Engineer: The target is a YrhB domain-containing protein from Streptomycetaceae, and the starting design is a 91-residue minibinder.

Target sequence: MLTEDEATALVMEQLALVEEKYWRNRPERERPAGPECLFAIGRMDQVSFGWIAYWTFREIVEGRAKGPRLAGNGPFLVDRENGTVHQAGTARSPQHYVTEYERARRTG

Starting binder: SLKKLVKKLEKEIEKEVEKEGIELDEEELDEDEIQKIKKIVFKIVEKVAKEIKDPEEKKFLEKLIKKNNIPFLYSFKGGKPEIVLDLYMIL

The predicted pose of the binder on its target:
């Protein structure tokens, strides 16, 4: 059974991977120096199976946002029992994907 | 090339966003407006995927549709939408 702190750490691991993919297709000169992840968790809600983590640019989360906004970036669903982290789709509401995972979990 | 394909998609999406009358009157779009842009993104990707003849480009677009997750950056400069699809970025 995961704690919320453990779930947060797993999501941040995923966001580190997302950041590497983000910079892969961008000029290296635009990449900030320093250890902080470009992204941060903006909101983390409990759901029946664990958590749903919404995320965006760290500077938006910290209230410094001046650049482009991020959309179409699915939140992460974290299962407290098995530690699985799954990125939800964005064609539907977040609640749709939460319900979908709840159903899949009960039948599989 | 894949970069040329991405630029084509971005231009088509931006044009459609303008056609829908989506404007930034405030610092951020509301949820309904963002949902409209998400639908436009999927629609344009699906349309281009049907038209594409290059099998690698077609396979790439079909993968995006299947993932059901096409992240994008948006901003409005001088009232004109700017959309960036960094197709390897946020999955």

What is the site like?

Analyst: It combines a target strand carrying R69, L70 and A71, a loop around T90, and a patch including Y22, R26 and F57. The binder pairs its first strand with that strand, while its loops and second helix reach the surroundings. All structures and binding outcomes here are computed predictions, not experimental measurements.

Engineer: What does L73R do, in the binder's first strand?

Analyst: It is predicted to be severely damaging. Leucine rests against the target's F57 and L70, whereas arginine yields no reliable complex. This hydrophobic spot probably accommodates charge poorly.

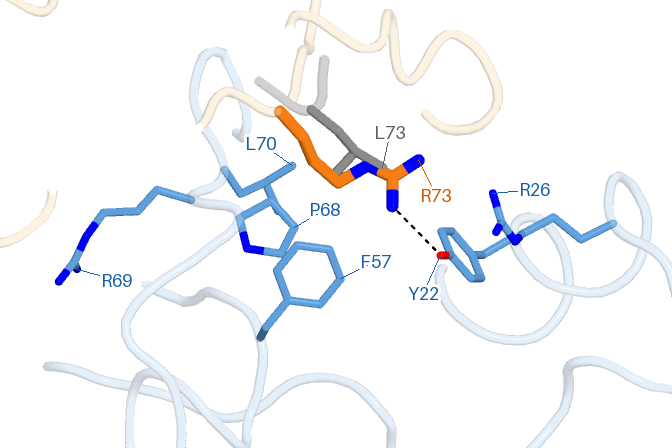
L73R near target F57 and L70, with the old side chain gray, the new one orange and target residues blue. In every panel, a dashed line is a polar contact in that particular model; the text goes by what most predictions agree on, which may be fewer bonds.

Engineer: And K38A, in the second helix?

Analyst: Predicted binding is stronger, so this becomes the parent sequence. Lysine only grazes target G72 and T90, and alanine just T90. Elsewhere, binder Q35 gains a hydrogen bond to the target's T90 backbone, and binder N69 one to target Q87. Removing a long side chain may let these neighbours settle closer.

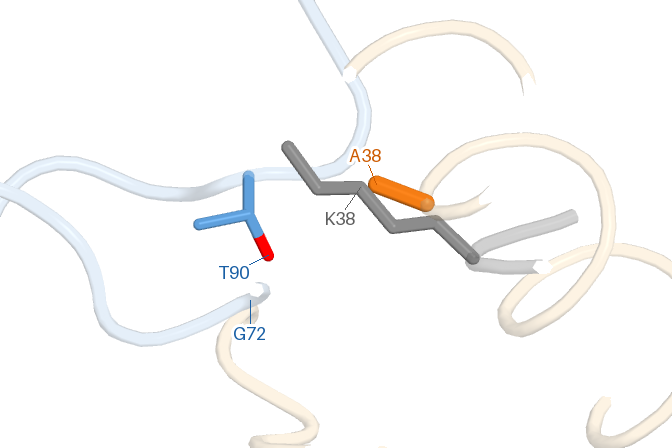
K38A beside target G72 and T90.

Engineer: What about Y88D, in the C-terminal loop?

Analyst: That weakens predicted binding. Tyrosine lies against target N25; aspartate keeps that contact and adds hydrogen bonds to R24 and N25. However, binder N69 loses its hold on target Q87, which may outweigh the local gains.

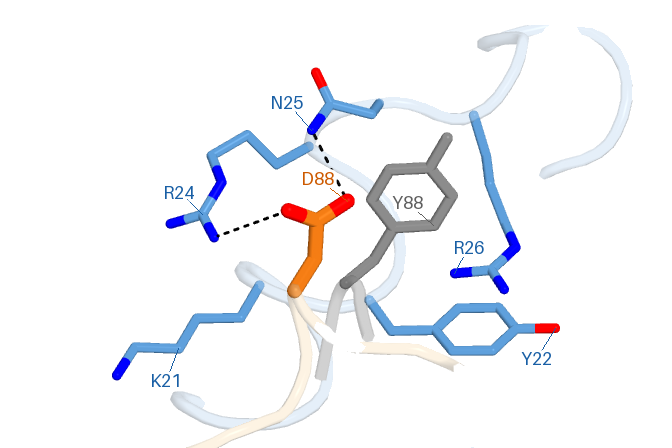
Y88D with target R24, N25 and R26.

Engineer: How does L73E fare?

Analyst: The mutation is predicted to be damaging. Glutamate forms a salt bridge with target R26 and still meets F57, but gives up leucine's contact with L70. Binder E28 also loses its salt bridge to target R69. The new charge pair seems a poor trade for hydrophobic packing.

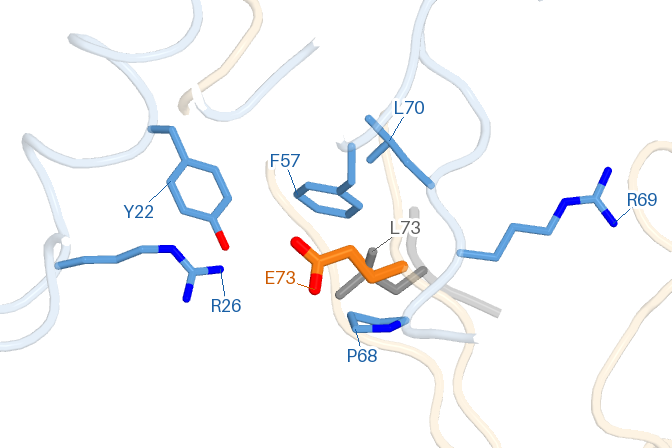
L73E among target R26, F57 and L70.

Engineer: What happens with N68Y, in the loop before the strand?

Analyst: Predicted binding is far weaker. Asparagine sits against target G89 and shares a backbone hydrogen bond with T90; with tyrosine, the binder has no dependable placement. The ring may be too bulky where the backbones approach so closely.

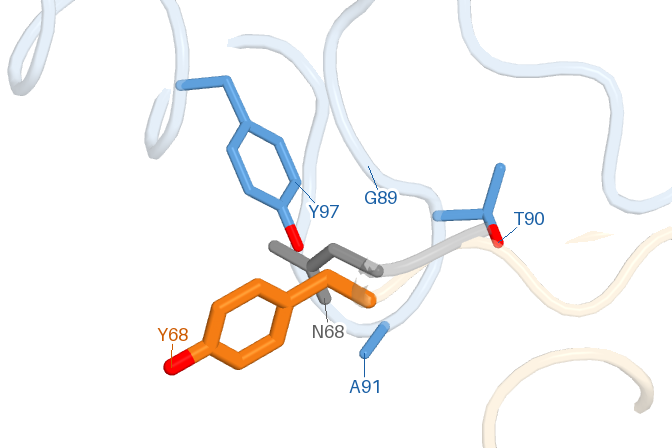
N68Y near target G89, T90 and A91.

Engineer: And P71H, just before the strand, together with Y74D within it?

Analyst: The pair is predicted to be highly damaging. Proline only brushes target residues 70 to 73, while tyrosine lies across target R69 and A71 and pairs with the R69 backbone. The mutant has no convincing bound arrangement. Losing the ring is a plausible cause, but the two effects cannot be separated.

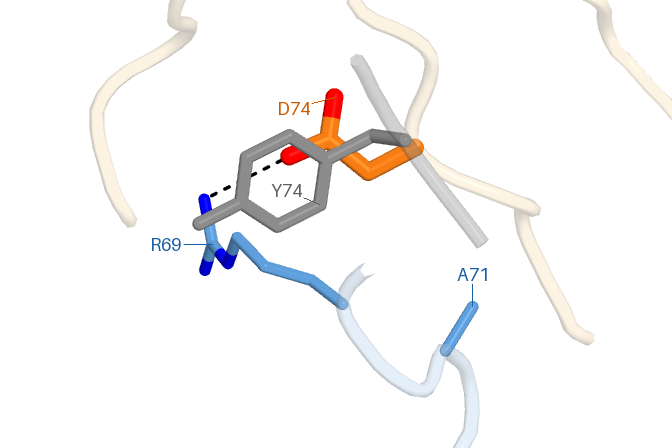
Y74D with target R69 and A71.

Engineer: What does Y74R do alone?

Analyst: Predicted binding again falls sharply, and the complex becomes uncertain. Arginine replaces the ring that lay against target R69 and A71, and its positive charge may repel R69.

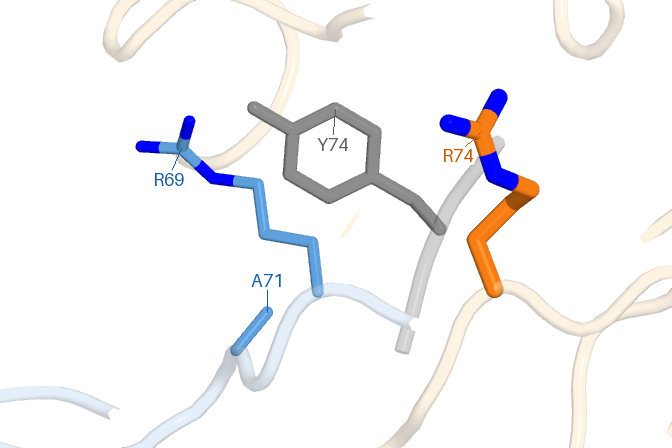
Y74R beside target R69 and A71.

Engineer: What about L73R now that the parent sequence carries K38A?

Analyst: It is still predicted to be very damaging. This time there is a structure to interpret: arginine retains the contacts with target F57 and L70 and adds P68 and R69, but comes close to the positive R26. Repulsion could explain why it fares worse than glutamate.

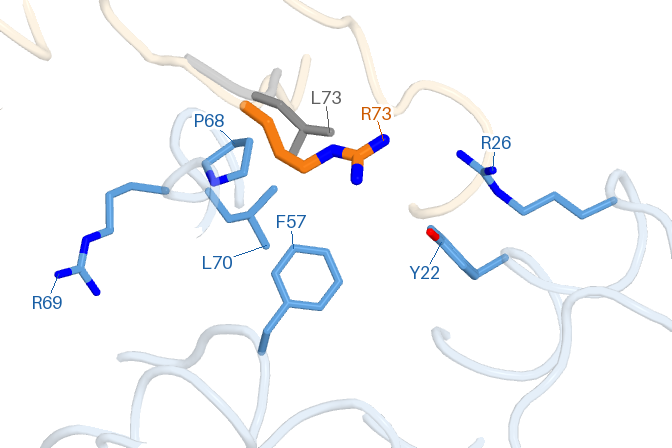
L73R among target R26, F57, P68 and L70.

Engineer: How about N69Y in the loop with S75W in the strand?

Analyst: This mutant has much weaker predicted binding. Tyrosine keeps asparagine's interactions with target Q87 but loses its hydrogen bonds to the G74 and A88 backbones. Tryptophan meets target P68, as serine does. The missing bonds are a likely cause, though tryptophan's bulk may contribute.

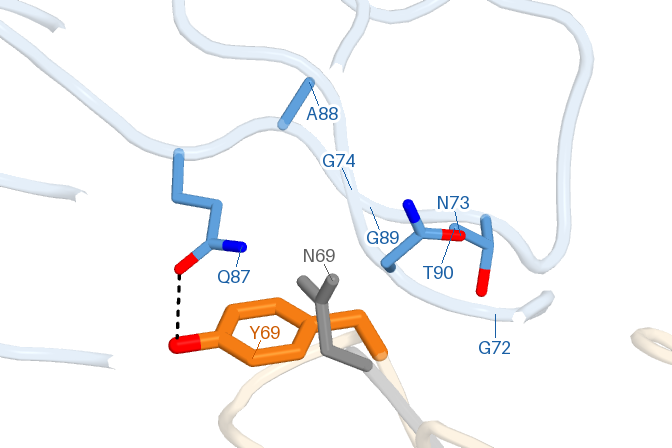
N69Y with target G74, Q87 and A88.

Engineer: And Y88N?

Analyst: It is predicted to be tolerated, with binding about unchanged, so the parent sequence stays. Asparagine leaves target N25 to lie against Y22 and bond to its backbone. Binder P71 gains contact with target N73, while binder N69 loses its bond to target Q87. These shifts may roughly cancel.

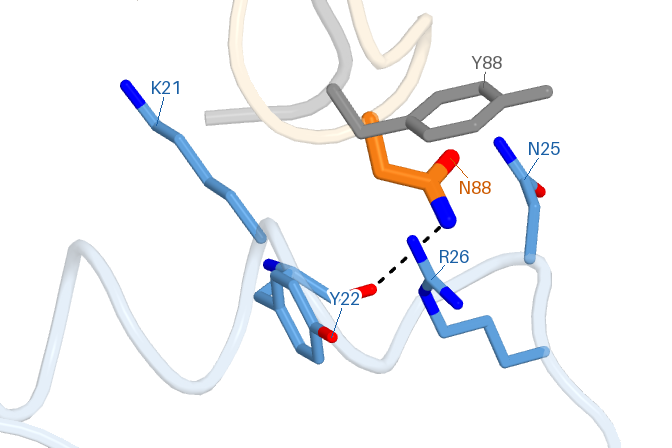
Y88N near target Y22 and N25.

Engineer: What if F42R, in the second helix, accompanies L73R?

Analyst: Predicted binding is far weaker. In the parent sequence, phenylalanine covers target T90 and A91, and leucine covers F57 and L70. With two arginines, no trustworthy complex emerges. L73R is already very damaging alone, so this says little about position 42.

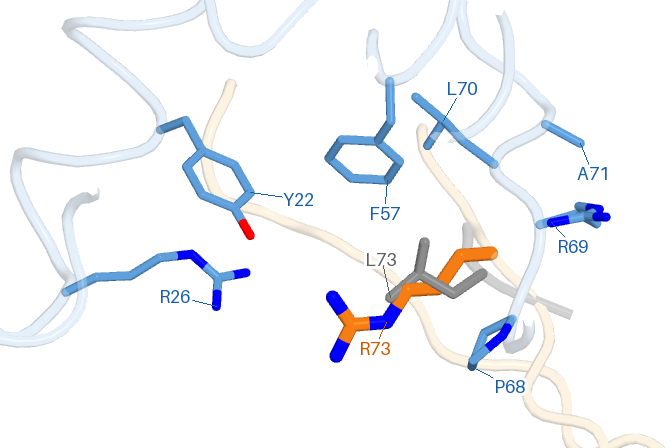
L73R, with the mutant laid onto the earlier design's pose, near target R26, F57 and L70.

Engineer: What comes of the loop mutation I70F with Y74L?

Analyst: Together they are predicted to be damaging. Either residue at binder position 70 only skims the target. Leucine at 74 preserves the backbone bond to target R69 but loses tyrosine's packing against R69 and A71. Binder E28 loses its salt bridge to R69 too, although binder L29 now touches that arginine. This suggests that strand pairing benefits from a broad side chain over it.

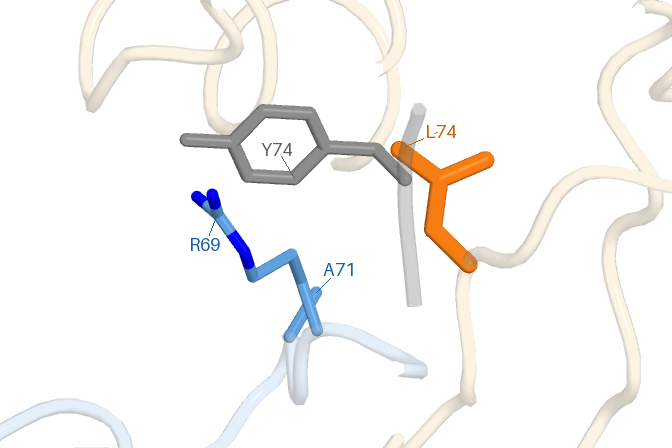
Y74L beside target R69 and A71.

Engineer: And I37V, in the second helix, with Y88I?

Analyst: Predicted binding drops a long way. Binder position 37 has no lasting target contact either way, and isoleucine at 88 loses tyrosine's contact with target N25. The loop appears to shift, with binder L87 replacing M89 against target Y22. Binder N69 also lets go of target Q87. Neither mutation can be blamed individually.

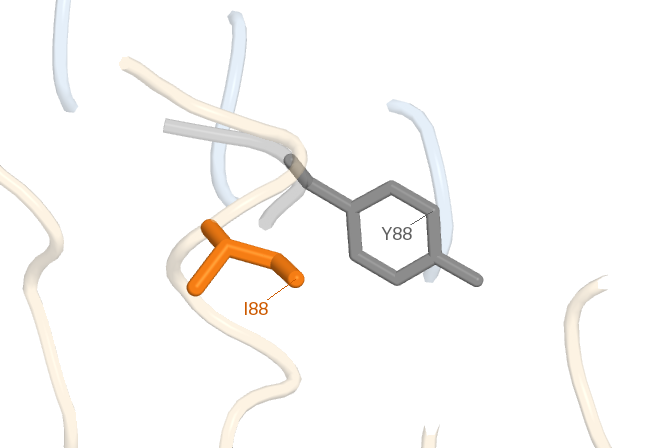
Y88I, with the old binder laid onto the new pose and no target residue close enough to draw.

Engineer: What does M89F do in that same loop?

Analyst: It is predicted to be advantageous, and joins K38A in the parent sequence. Phenylalanine meets the same target residues as methionine: V18, Y22, F39, W55 and L70. The contacts alone don't explain the gain, but a rigid ring may fit this aromatic pocket better than a flexible chain.

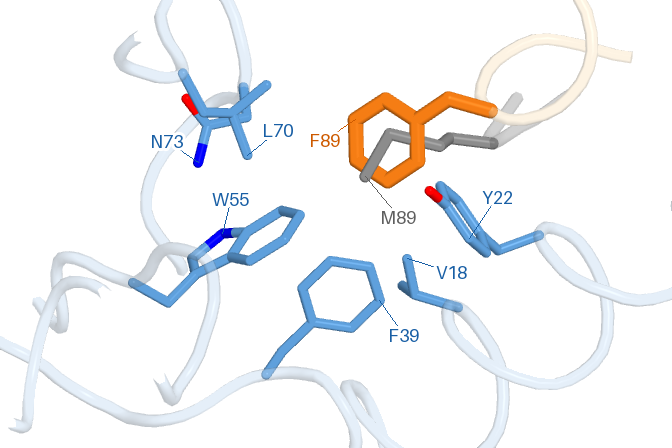
M89F among target V18, Y22, F39, W55 and L70.

Engineer: How does N69K compare?

Analyst: Its predicted binding is weaker. Lysine lies along target Q87, G89 and T90, but makes none of asparagine's hydrogen bonds to G74, A88 and Q87. Neighbouring binder N68 also loses its backbone bond to target T90. A long chain apparently cannot stand in for the short amide.

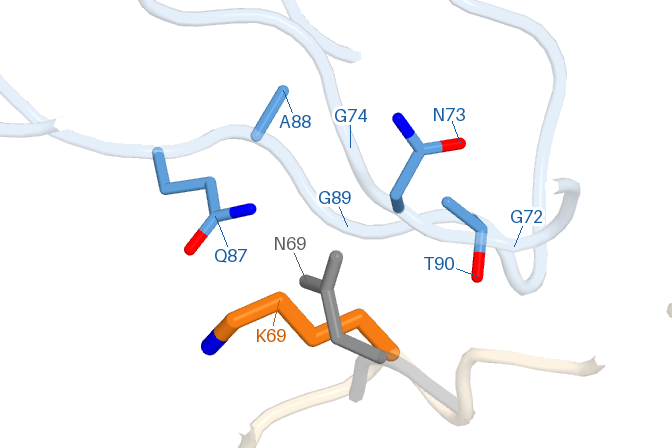
N69K near target G74, Q87, G89 and T90.

Engineer: And the smaller N69T?

Analyst: That is also predicted to be damaging. Threonine bonds to the target's G72 and G74 backbones but misses Q87 and A88. Binder N68 again loses its bond, and binder F89 parts from target V18 and W55. Asparagine seems to have the geometry to bridge both target segments.

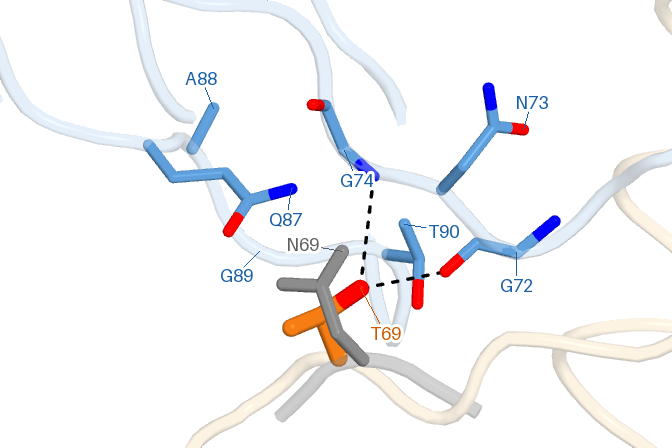
N69T with target G72, G74, Q87 and A88.

Engineer: What about Y88P?

Analyst: Predicted binding strengthens, and the mutation is carried forward. Proline keeps tyrosine's contact with target N25, adds a hydrogen bond to it through the backbone, and reaches R26. Binder L91 also settles against N25, although binder F89 loses target F39, W55 and L70. Proline's restricted backbone may hold the loop in a useful shape.

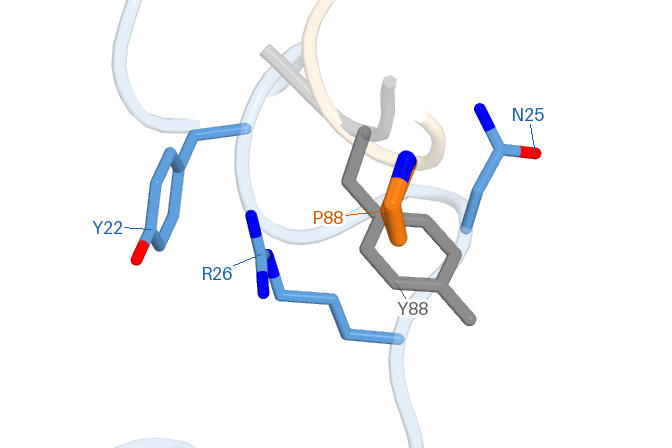
Y88P beside target Y22, N25 and R26.

Engineer: And I52T, in another loop, with F89W?

Analyst: The combination is predicted to be advantageous, so both enter the parent sequence. Phenylalanine at this stage touches only target V18 and Y22; tryptophan gives up V18 but spans Y22, F39, W55 and L70. Binder L91 gains a backbone hydrogen bond to target R24. Binder position 52 makes no persistent contact before or after, so refilling the pocket is a plausible explanation, though F89W is not tested alone.

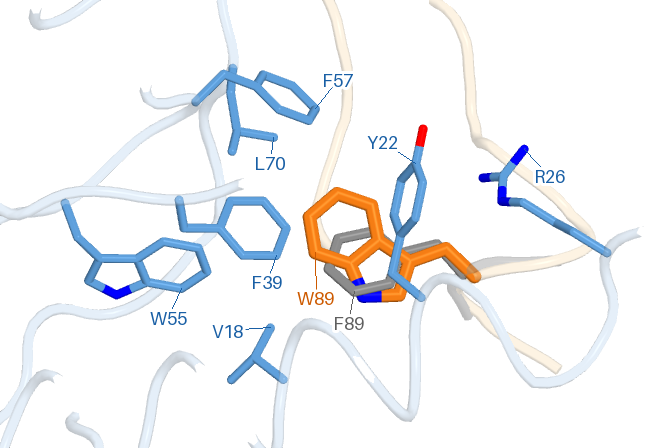
F89W among target Y22, F39, W55 and L70.

Engineer: What happens with N69L plus D86E, in the C-terminal loop?

Analyst: Predicted binding is much weaker. Glutamate preserves aspartate's salt bridge with target R26. Leucine touches target Q87 and G89 but cannot make asparagine's hydrogen bonds, and binder E28, P88 and L91 each lose an interaction. This fits the other mutations at position 69, although D86E may share responsibility.

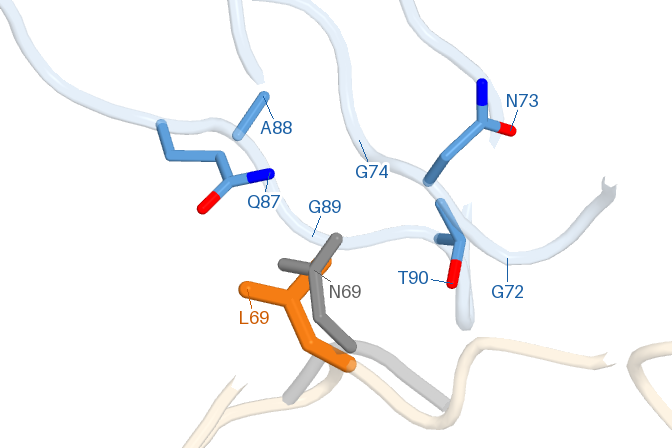
N69L near target G74, Q87, A88 and G89.

Engineer: Which design is best overall?

Analyst: The one carrying K38A, I52T, Y88P and M89W relative to the start. Its predicted binding is far stronger, and its interface is modelled with confidence.

Final binder: SLKKLVKKLEKEIEKEVEKEGIELDEEELDEDEIQKIAKIVFKIVEKVAKETKDPEEKKFLEKLIKKNNIPFLYSFKGGKPEIVLDLPWIL

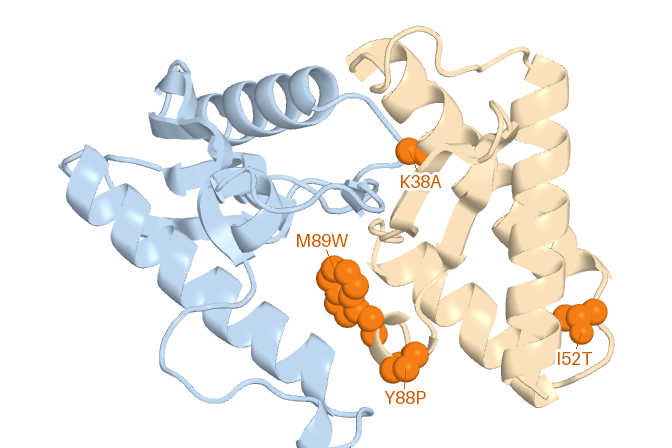
The final complex, with the target pale blue, the binder pale orange and side chains that differ from the start as orange spheres.

Engineer: So what does this target want from a binder?

Analyst: The predictions favor a paired strand, with binder F72 and Y74 bonding to the backbones of target A71 and R69. On that strand they prefer hydrophobic leucine at 73, against target F57 and L70, and tyrosine's ring at 74, over target R69. In the preceding loop, they favor compact N68 beside target G89 and T90, and N69 linking target G74, Q87 and A88.

In the binder's C-terminal loop, they favor proline at 88 and a large aromatic at 89 for the target's pocket of Y22, F39, W55 and L70. In the second helix, alanine is preferred to lysine at 38. The best design also keeps binder F42 against target T90 and A91, and pairs binder E28, E31 and D86 with target R69, R43 and R26, respectively, though their individual contributions are untested.

The predictions argue against charge at binder positions 73 and 74, a bulky ring at 68, aspartate at 88, and replacements for N69 that break its hydrogen bonds.